Designing a minibinder for a Streptomyces I36 family protein

The target is a Streptomyces protein of the peptidase inhibitor I36 family, or possibly one domain of it.

Target sequence: MTSKRSKLSRTLAAVAITACSLFSASSTVAAQAGAPAAWECGEWSFCIYSGAGGTGSRLEMRDGVYDLGGVGGGVLDNNVHSVKNISGDAWCLYDYMGYEGLLTRIQDSYTGPISASIGEKVTSVQAC

The starting binder has 67 residues: QPLKLRKIVRYMDFLKEEEEEMEKALEYLKKEYKATYSILYLEEDGKYYPVIQFEFLKLVPEGEEEQ

Co-folded model of the target and the binder:
């Protein structure tokens, strides 16, 4: 390690040499700080996830969602890959806003994937 | 022009620390303006915050496009 002291040397050391060490240290810190647990879902809620295995963006709800396109800039609109239903009711997933175009029904206590051909069409959801 | 009732649904994002004051305002509006609301919770990029779904009916001219 020859880098040590000038403004440019500190910057280069942080980028080049520290890439290995900072990535290891930063990865450890970032992994602890930035990685939420999979399958988080509030009690009595229906949760949908953009990623497989209860990962990615998550929307947690107890009432129907009329238009996923309006939530968080549409991050879950046509982009649902897993679900967790601990709400006490079945939930229906719909292709169009306003609860039109039934795609599938998720039974209470289901936690798992939905097929991409269904989840990539979902725009509204409600208890049914 | 004939009028019809149209359901209008709007979404509002809030910071978590704003949730209590937001709910007070929404309960007032619900009572005064025959409206309904629900609270969703969105987690995205490590941020977790409430999103309000606010629903009301509006009289609009027939043929007016969605807002």
């Amino acid at each position: 390690m020859t880098s040590k002291r000038s403004k440019l040397s500190r910057t280069l050391a942080a980028v080049a040499i520290t890439a290995c060490s900072l990535f290891s240290a930063s990865s450890t810190v970032a992994a602890q700080a930035g990685a939420p647990a999979a399958w988080e879902c509030g009690e009595w809620s229906f949760c949908i996830y953009s990623g497989a295995g209860g990962t990615g963006s998550r929307l947690e709800m107890r009432d129907g969602v009329y238009d996923l396109g309006g939530v968080g800039g549409g991050v879950l609109d046509n982009n649902v890959h897993s679900v967790k239903n601990i709400s006490g009711d079945a939930w229906c997933l719909y292709d169009y806003m306003g609860y039109e175009g039934l795609l599938t029904r998720i039974q209470d206590s289901y936690t798992g994937p939905i097929s991409a051909s269904i989840g990539e069409k979902v725009t509204s959801v409600q208890a049914c | 022009q004939p009028l019809k009732l149209r359901k209008i649904v709007r979404y509002m994002d809030f910071l978590k620390e704003e949730e209590e004051e937001m709910e007070k305002a929404l309960e007032y509006l619900k009572k005064e303006y025959k409206a309904t609301y629900s609270i969703l919770y969105l987690e995205e990029d490590g941020k977790y915050y409430p999103v309000i779904q606010f629903e009301f009916l509006k009289l609009v001219p027939e043929g007016e496009e969605e807002q």

None of these binders was made or tested, and all structures and binding effects are computed predictions.

The site comprises a target strand, Arg58 to Met61, and the stretch from Asp63 to Val75. At the start, the binder's second strand pairs with that target strand, while its first and third strands meet the region around target Tyr66. Each trial edits the best binder so far, called the reference, and is compared with it. Edits carry forward only when the reference changes.

Trial 1. Are Tyr11His and Ser38Thr predicted to weaken or strengthen association with the target? Result: They weaken it greatly. On the binder's first strand, Tyr11 hydrogen-bonds to the backbone of target Tyr66 and Asp67. The shorter histidine keeps the packing on target Asp67, Gly70 and Val71 but loses those bonds. On the second strand, Thr38 adds a hydrogen bond to target Asp63. The lost backbone bonds are a plausible cause, though the edits are not separated.

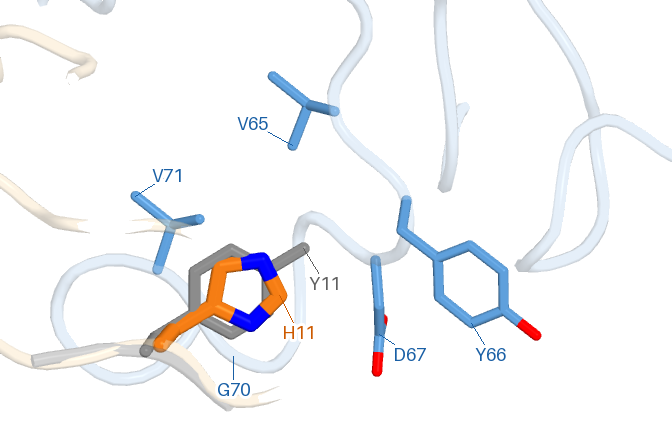
Tyr11His beside target Tyr66, Asp67, Gly70 and Val71, with the old side chain gray, the new one orange and target residues blue. Only one of the repeated predictions is pictured each time, with dashes for its possible hydrogen bonds; the description keeps to bonds found in a majority of the models.

Trial 2. Is the Val9Phe, Leu40Phe variant expected to bind more tightly than the reference? Result: No, far less tightly. Binder Val9, on the first strand, rests against target Tyr66, and binder Leu40, on the second, against target Leu59 and Val65. Two aromatic rings may be too bulky here, but the model finds no reliable placement for the variant, so neither can be singled out.

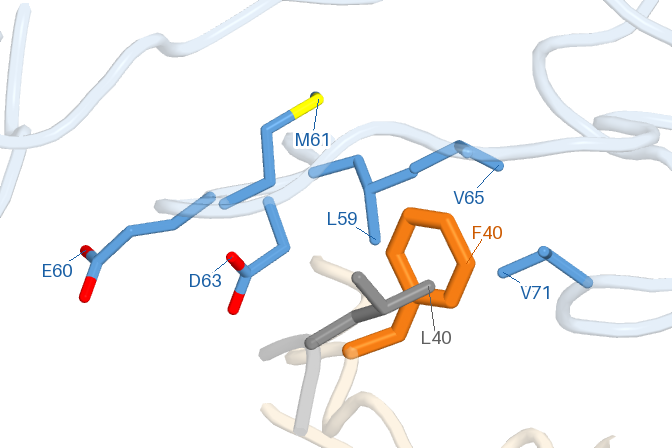
Leu40Phe near target Leu59, Met61 and Val65.

Trial 3. Is Val9Ala likely to strengthen binding? Result: No, it probably weakens it. Alanine still touches target Tyr66, but the binder shifts and picks up other contacts, including a hydrogen bond from its Glu55 to target Tyr99. These apparently cannot replace the fuller nonpolar cover that valine gives the tyrosine ring.

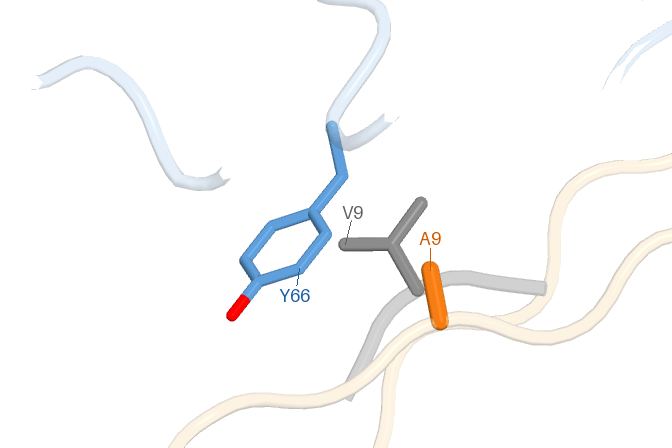
Val9Ala beside target Tyr66.

Trial 4. Will the target be bound less tightly in the model after Ser38Glu and Leu40Asn? Result: Yes, less tightly. Binder Asn40 gives up leucine's contacts with target Leu59 and Val65, instead touching target Met61 and hydrogen-bonding to the backbone of Arg62 and Asp63. Binder Glu38 lies against that same Asp63, putting two acids together. Either lost hydrophobic packing or charge repulsion could be responsible.

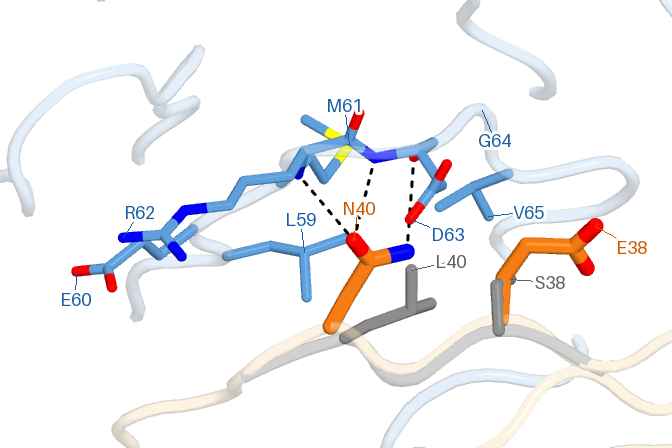
Leu40Asn and Ser38Glu near target Leu59, Met61, Arg62 and Asp63.

Trial 5. Do Tyr41Leu and Val51Thr weaken or strengthen the predicted association? Result: They weaken it. Binder Leu41 keeps the backbone pairing with target Glu60 and also packs against it. On the third strand, binder Val51 only grazes target Val71, and the more polar threonine makes no lasting contact. Binder Tyr48 also leaves target Arg58. These modest changes do not clearly explain the decline.

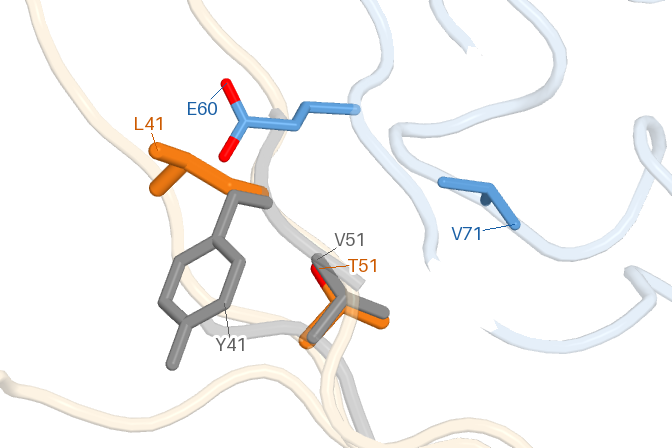
Tyr41Leu and Val51Thr with target Glu60 and Val71.

Trial 6. Is the Tyr41Phe, Pro50Phe variant predicted to bind more tightly than the reference? Result: Yes, more tightly, and it becomes the reference. Binder Phe41 keeps the backbone pairing and packs against target Glu60. Elsewhere, binder Leu40 gains target Met61 and binder Val51 settles on target Val71, although binder Lys7 and Tyr48 lose contacts. Position 50 has no stable contact with the target before or after. Replacing proline, which lacks a backbone NH, may steady the third strand, but neither edit is tested alone.

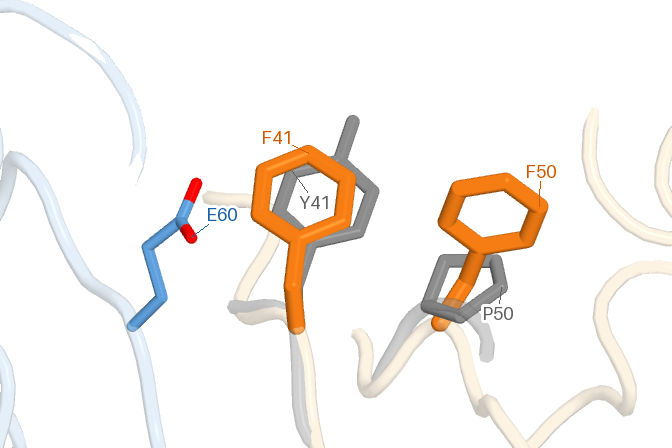
Tyr41Phe and Pro50Phe, with target Glu60.

Trial 7. Is Tyr11Val likely to strengthen binding? Result: No, it probably weakens it. Valine merely brushes target Gly70, losing the tyrosine's backbone hydrogen bonds and its packing on target Asp67 and Val71. It suits a strand, but seems too short for this position and has no hydroxyl.

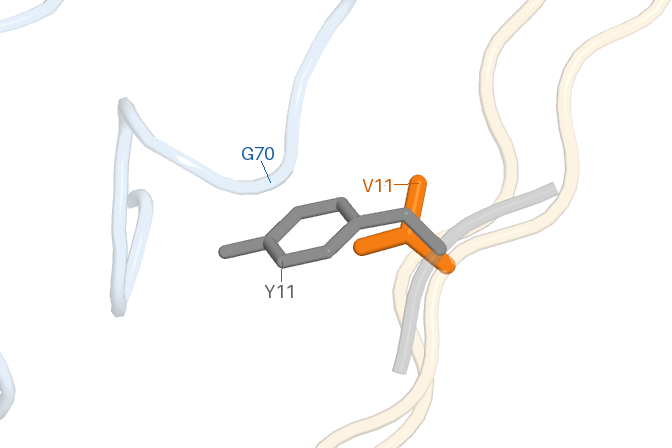
Tyr11Val beside target Gly70.

Trial 8. Will predicted binding be looser after Val51Tyr? Result: Yes, much looser. The tyrosine keeps contact with target Val71, reaches target Gly72 and hydrogen-bonds to its backbone. However, the binder shifts, and its Tyr11 no longer packs on target Asp67. The large ring seems to win local contacts at the cost of the overall fit.

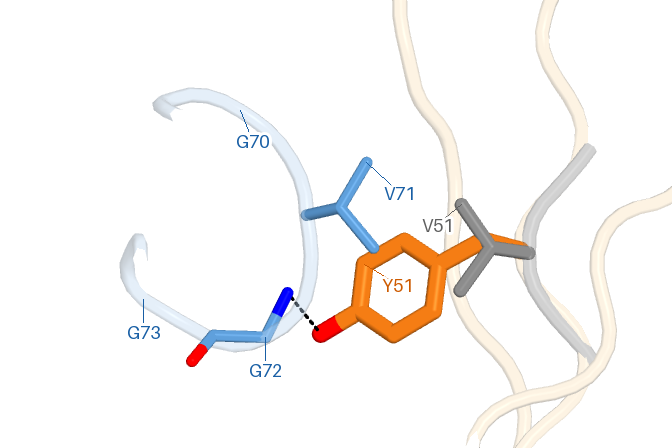
Val51Tyr beside target Val71 and Gly72.

Trial 9. Are Leu40Val and Val51Leu expected to weaken or strengthen the association? Result: They weaken it greatly, leaving no dependable pose. In the reference, binder Leu40 spans target Leu59, Met61 and Val65, while binder Val51 meets target Val71. The swap preserves the binder's composition, suggesting that side-chain shape matters at one or both positions.

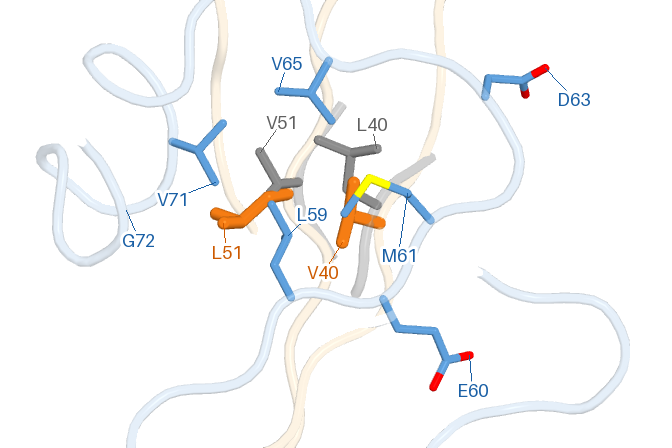
Leu40Val and Val51Leu near target Leu59, Met61, Val65 and Val71.

Trial 10. Does the Gln53Leu, Glu66Tyr variant bind more tightly than the reference in the model? Result: No, far less tightly, and in a different pose. On the third strand, binder Gln53 hydrogen-bonds to the backbone of target Gly64 and Tyr66. Leucine cannot do this and packs on target Val71 instead. In the binder's tail, replacing Glu66 removes another hydrogen bond to target Tyr66. Both polar losses may contribute.

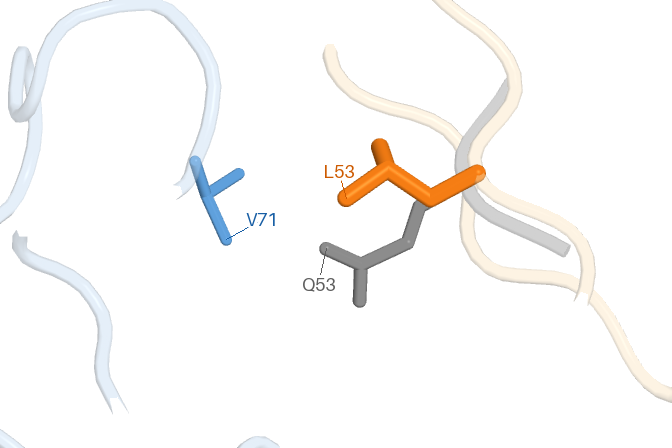
Gln53Leu beside target Val71.

Trial 11. Is Tyr11Gln likely to strengthen binding? Result: No, it probably weakens it greatly. Glutamine can form hydrogen bonds, yet here it only packs on target Gly70. Together with the histidine and valine variants, this suggests that the site needs tyrosine's combination of a broad ring and a far-reaching hydroxyl.

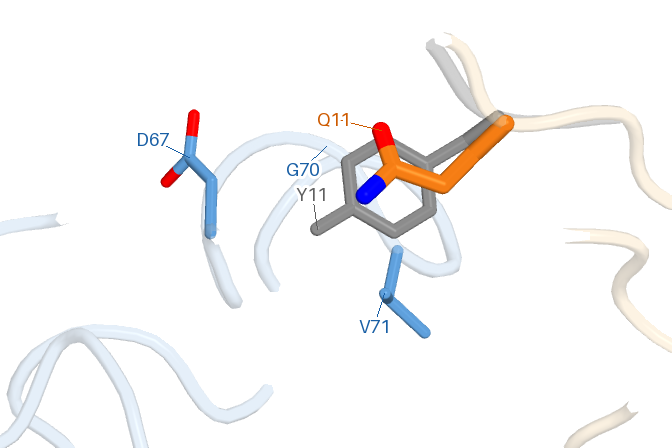
Tyr11Gln near target Asp67, Gly70 and Val71.

Trial 12. Is the target expected to be bound less tightly after Phe41Tyr and Glu44Lys? Result: No, about equally tightly, and the reference stays. Either ring at binder position 41 packs on target Glu60, and the backbone pairing persists. In the binder's loop, Lys44 keeps glutamate's contact with target Val75 and adds a hydrogen bond to the backbone of target Gly72. Both positions seem tolerant, unless the effects cancel.

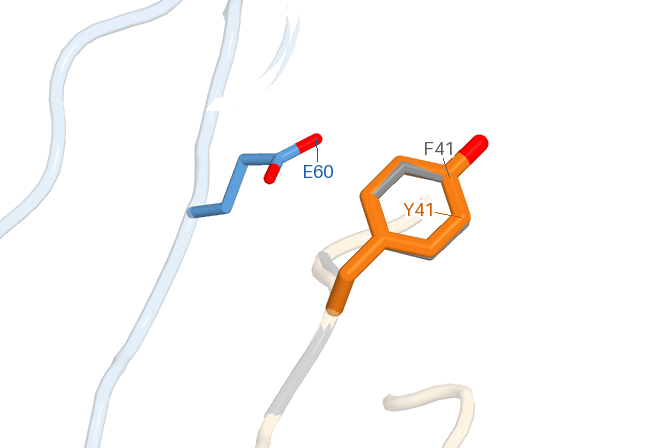
Phe41Tyr beside target Glu60.

Trial 13. Do Leu42Gln and Gln53Leu weaken or strengthen the computed association? Result: They weaken it greatly, and the binder cannot be placed reliably. The edits remove the leucine that joins the binder's second strand to target Leu59, along with the glutamine that bonds to the backbone of target Gly64 and Tyr66. Either loss might be enough.

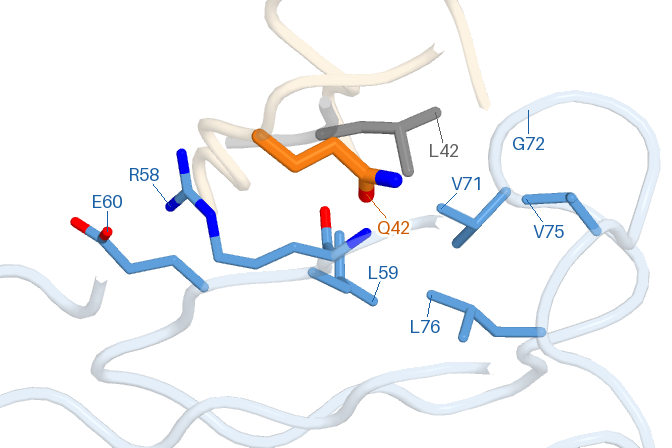
Leu42Gln near target Leu59, Val71 and Val75.

Trial 14. Is the Leu42Ile variant predicted to bind more tightly than the reference? Result: No, far less tightly, with no trustworthy pose. Isoleucine is as large and nonpolar as leucine but branches closer to the backbone. That shape may fit poorly against target Leu59 in the reference's arrangement, though no contacts are available to confirm it.

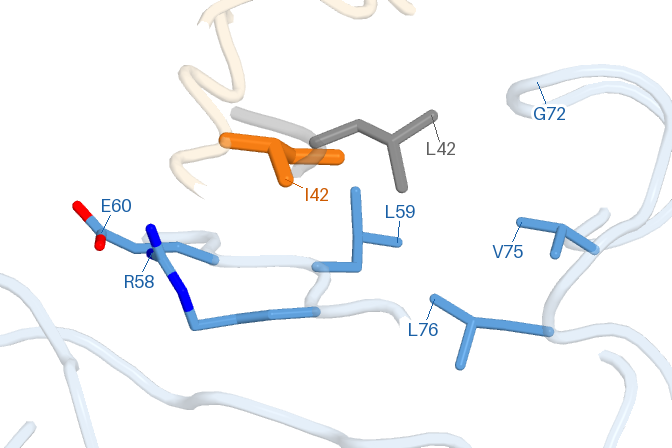
Leu42Ile near target Leu59, Val75 and Leu76.

Trial 15. Is Glu44Val likely to strengthen binding? Result: No, it is probably neutral, and is not kept. Glutamate packs on target Val75, whereas valine only skims target Ser57 and Val75 as the binder shifts. This loop contact appears to contribute little.

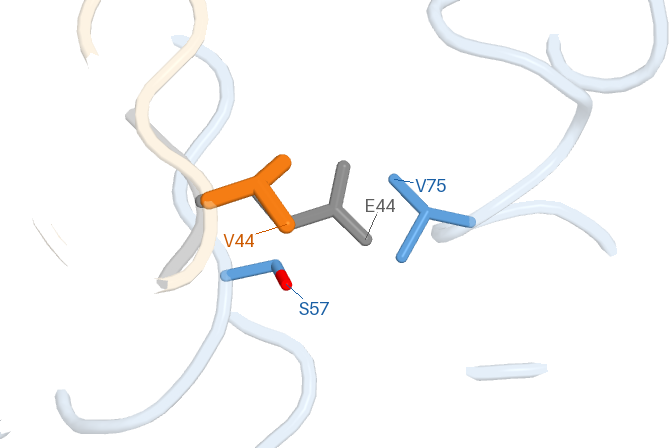
Glu44Val near target Ser57 and Val75.

Trial 16. Will the modelled binding be looser after Ser38Tyr? Result: Yes, much looser, and no credible pose emerges. The small binder Ser38 sits against target Asp63, where there may be too little room for an aromatic ring.

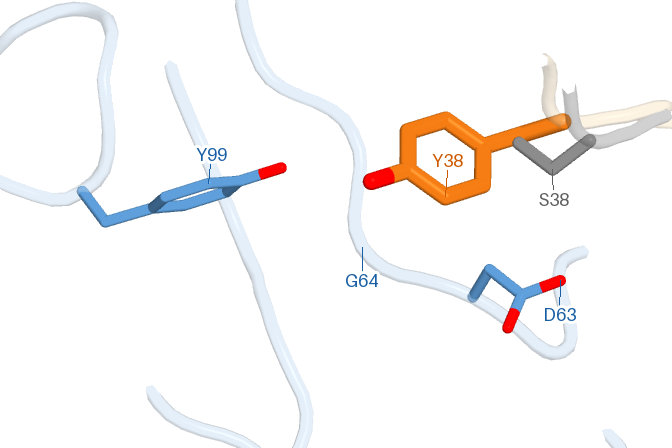
Ser38Tyr near target Asp63, Gly64 and Tyr99.

Trial 17. Is Leu42Asp predicted to weaken or strengthen the association? Result: It strengthens it, and this variant becomes the reference. The binder adopts a different pose, in which Asp42 forms a salt bridge with target Arg5 instead of packing on target Leu59. The strand pairing slips by two residues: binder Phe41 now pairs with target Arg58, and binder Ile39 with target Glu60. Binder Asp13 also bridges to target Arg5. The negative charge, which glutamine and isoleucine lack, plausibly favors this new arrangement.

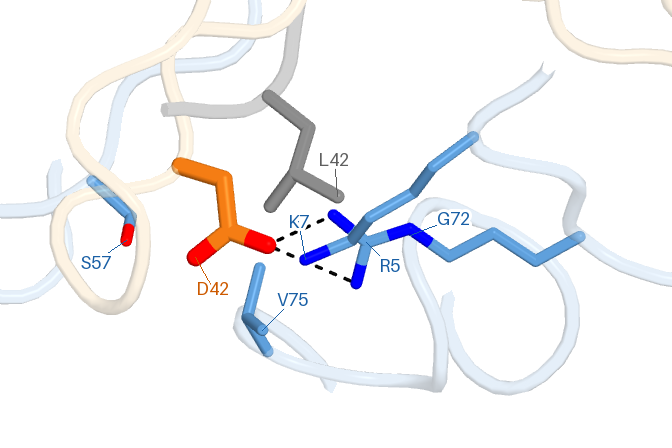
Leu42Asp with target Arg5, Lys7 and Ser57.

Trial 18. Is the Glu18Gln, Leu40Met variant expected to bind more tightly than the reference? Result: No, far less tightly. The pose changes, with the longer binder Met40 touching target Val71, Gly72 and Val75 as well as Leu59. In a binder loop, Gln18 loses glutamate's faint contact with target Leu8 and Ser9. Methionine's extra contacts may come at the expense of the reference's arrangement, but its effect is not isolated.

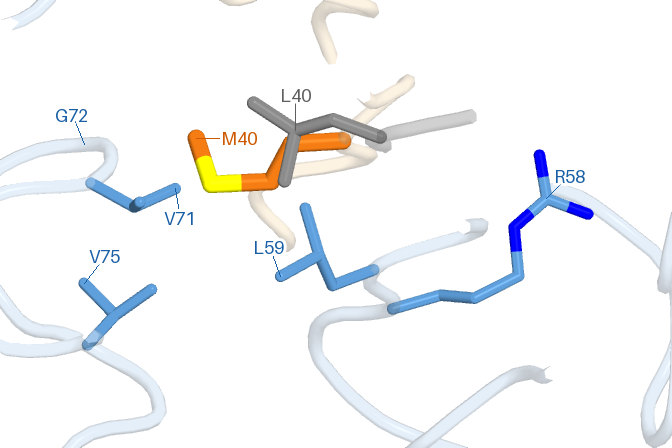
Leu40Met among target Leu59, Val71, Gly72 and Val75.

Trial 19. Are Ser38Asn and Phe41Tyr likely to strengthen binding? Result: No, they probably weaken it. Binder Tyr41 keeps phenylalanine's packing on target Pro36 and its pairing with target Arg58. Binder Asn38 keeps serine's contact with target Met61, but leaves Leu59 and hydrogen-bonds to the backbone of Arg62 and Asp63. As the binder shifts, its Asp13 loses the salt bridge to target Arg5 and its Leu40 leaves target Leu59. Those losses may outweigh the new bonds.

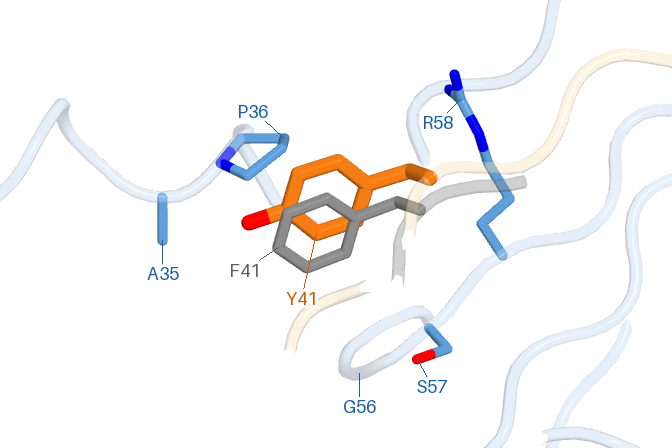
Phe41Tyr near target Pro36 and Arg58.

The best design comes from trial 17 and carries Tyr41Phe, Leu42Asp and Pro50Phe. It is predicted to bind far better than the starting binder, with a confidently modelled interface.

Final sequence: QPLKLRKIVRYMDFLKEEEEEMEKALEYLKKEYKATYSILFDEEDGKYYFVIQFEFLKLVPEGEEEQ

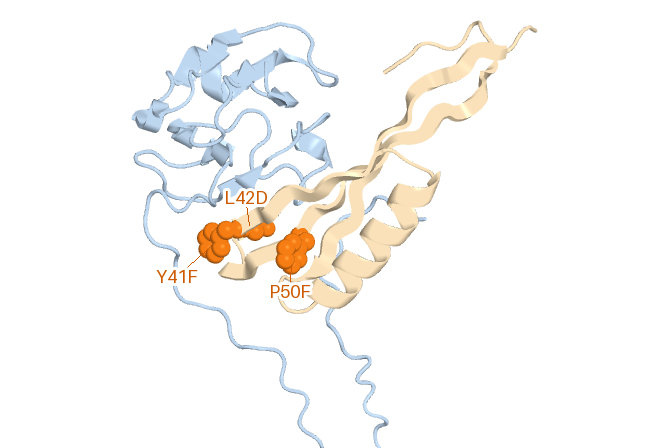
The final complex, with the target pale blue, the binder pale orange and side chains that differ from the start as orange spheres.

For this target, the predictions favor a binder strand paired with target Arg58 and Glu60, with a small serine at binder position 38, leucine at 40 against target Leu59, and an aromatic ring at 41 against target Pro36. They favor acidic side chains at binder positions 13 and 42 to meet target Arg5. On the other side of the site, they favor Tyr11 and Gln53 for hydrogen bonds to the target backbone between Gly64 and Asp67, and compact valines at 9 and 51 against target Tyr66 and Val71. These last preferences, and the tolerance of position 44, were tested only before the pose changed in trial 17.

The predictions argue against bulky rings at binder positions 38 and 51, shrinking Val9, and replacing Tyr11. Changes to Leu40 or Gln53 also fare poorly, though always alongside another edit. Extra local contacts are not favored when they cost the binder its existing fit.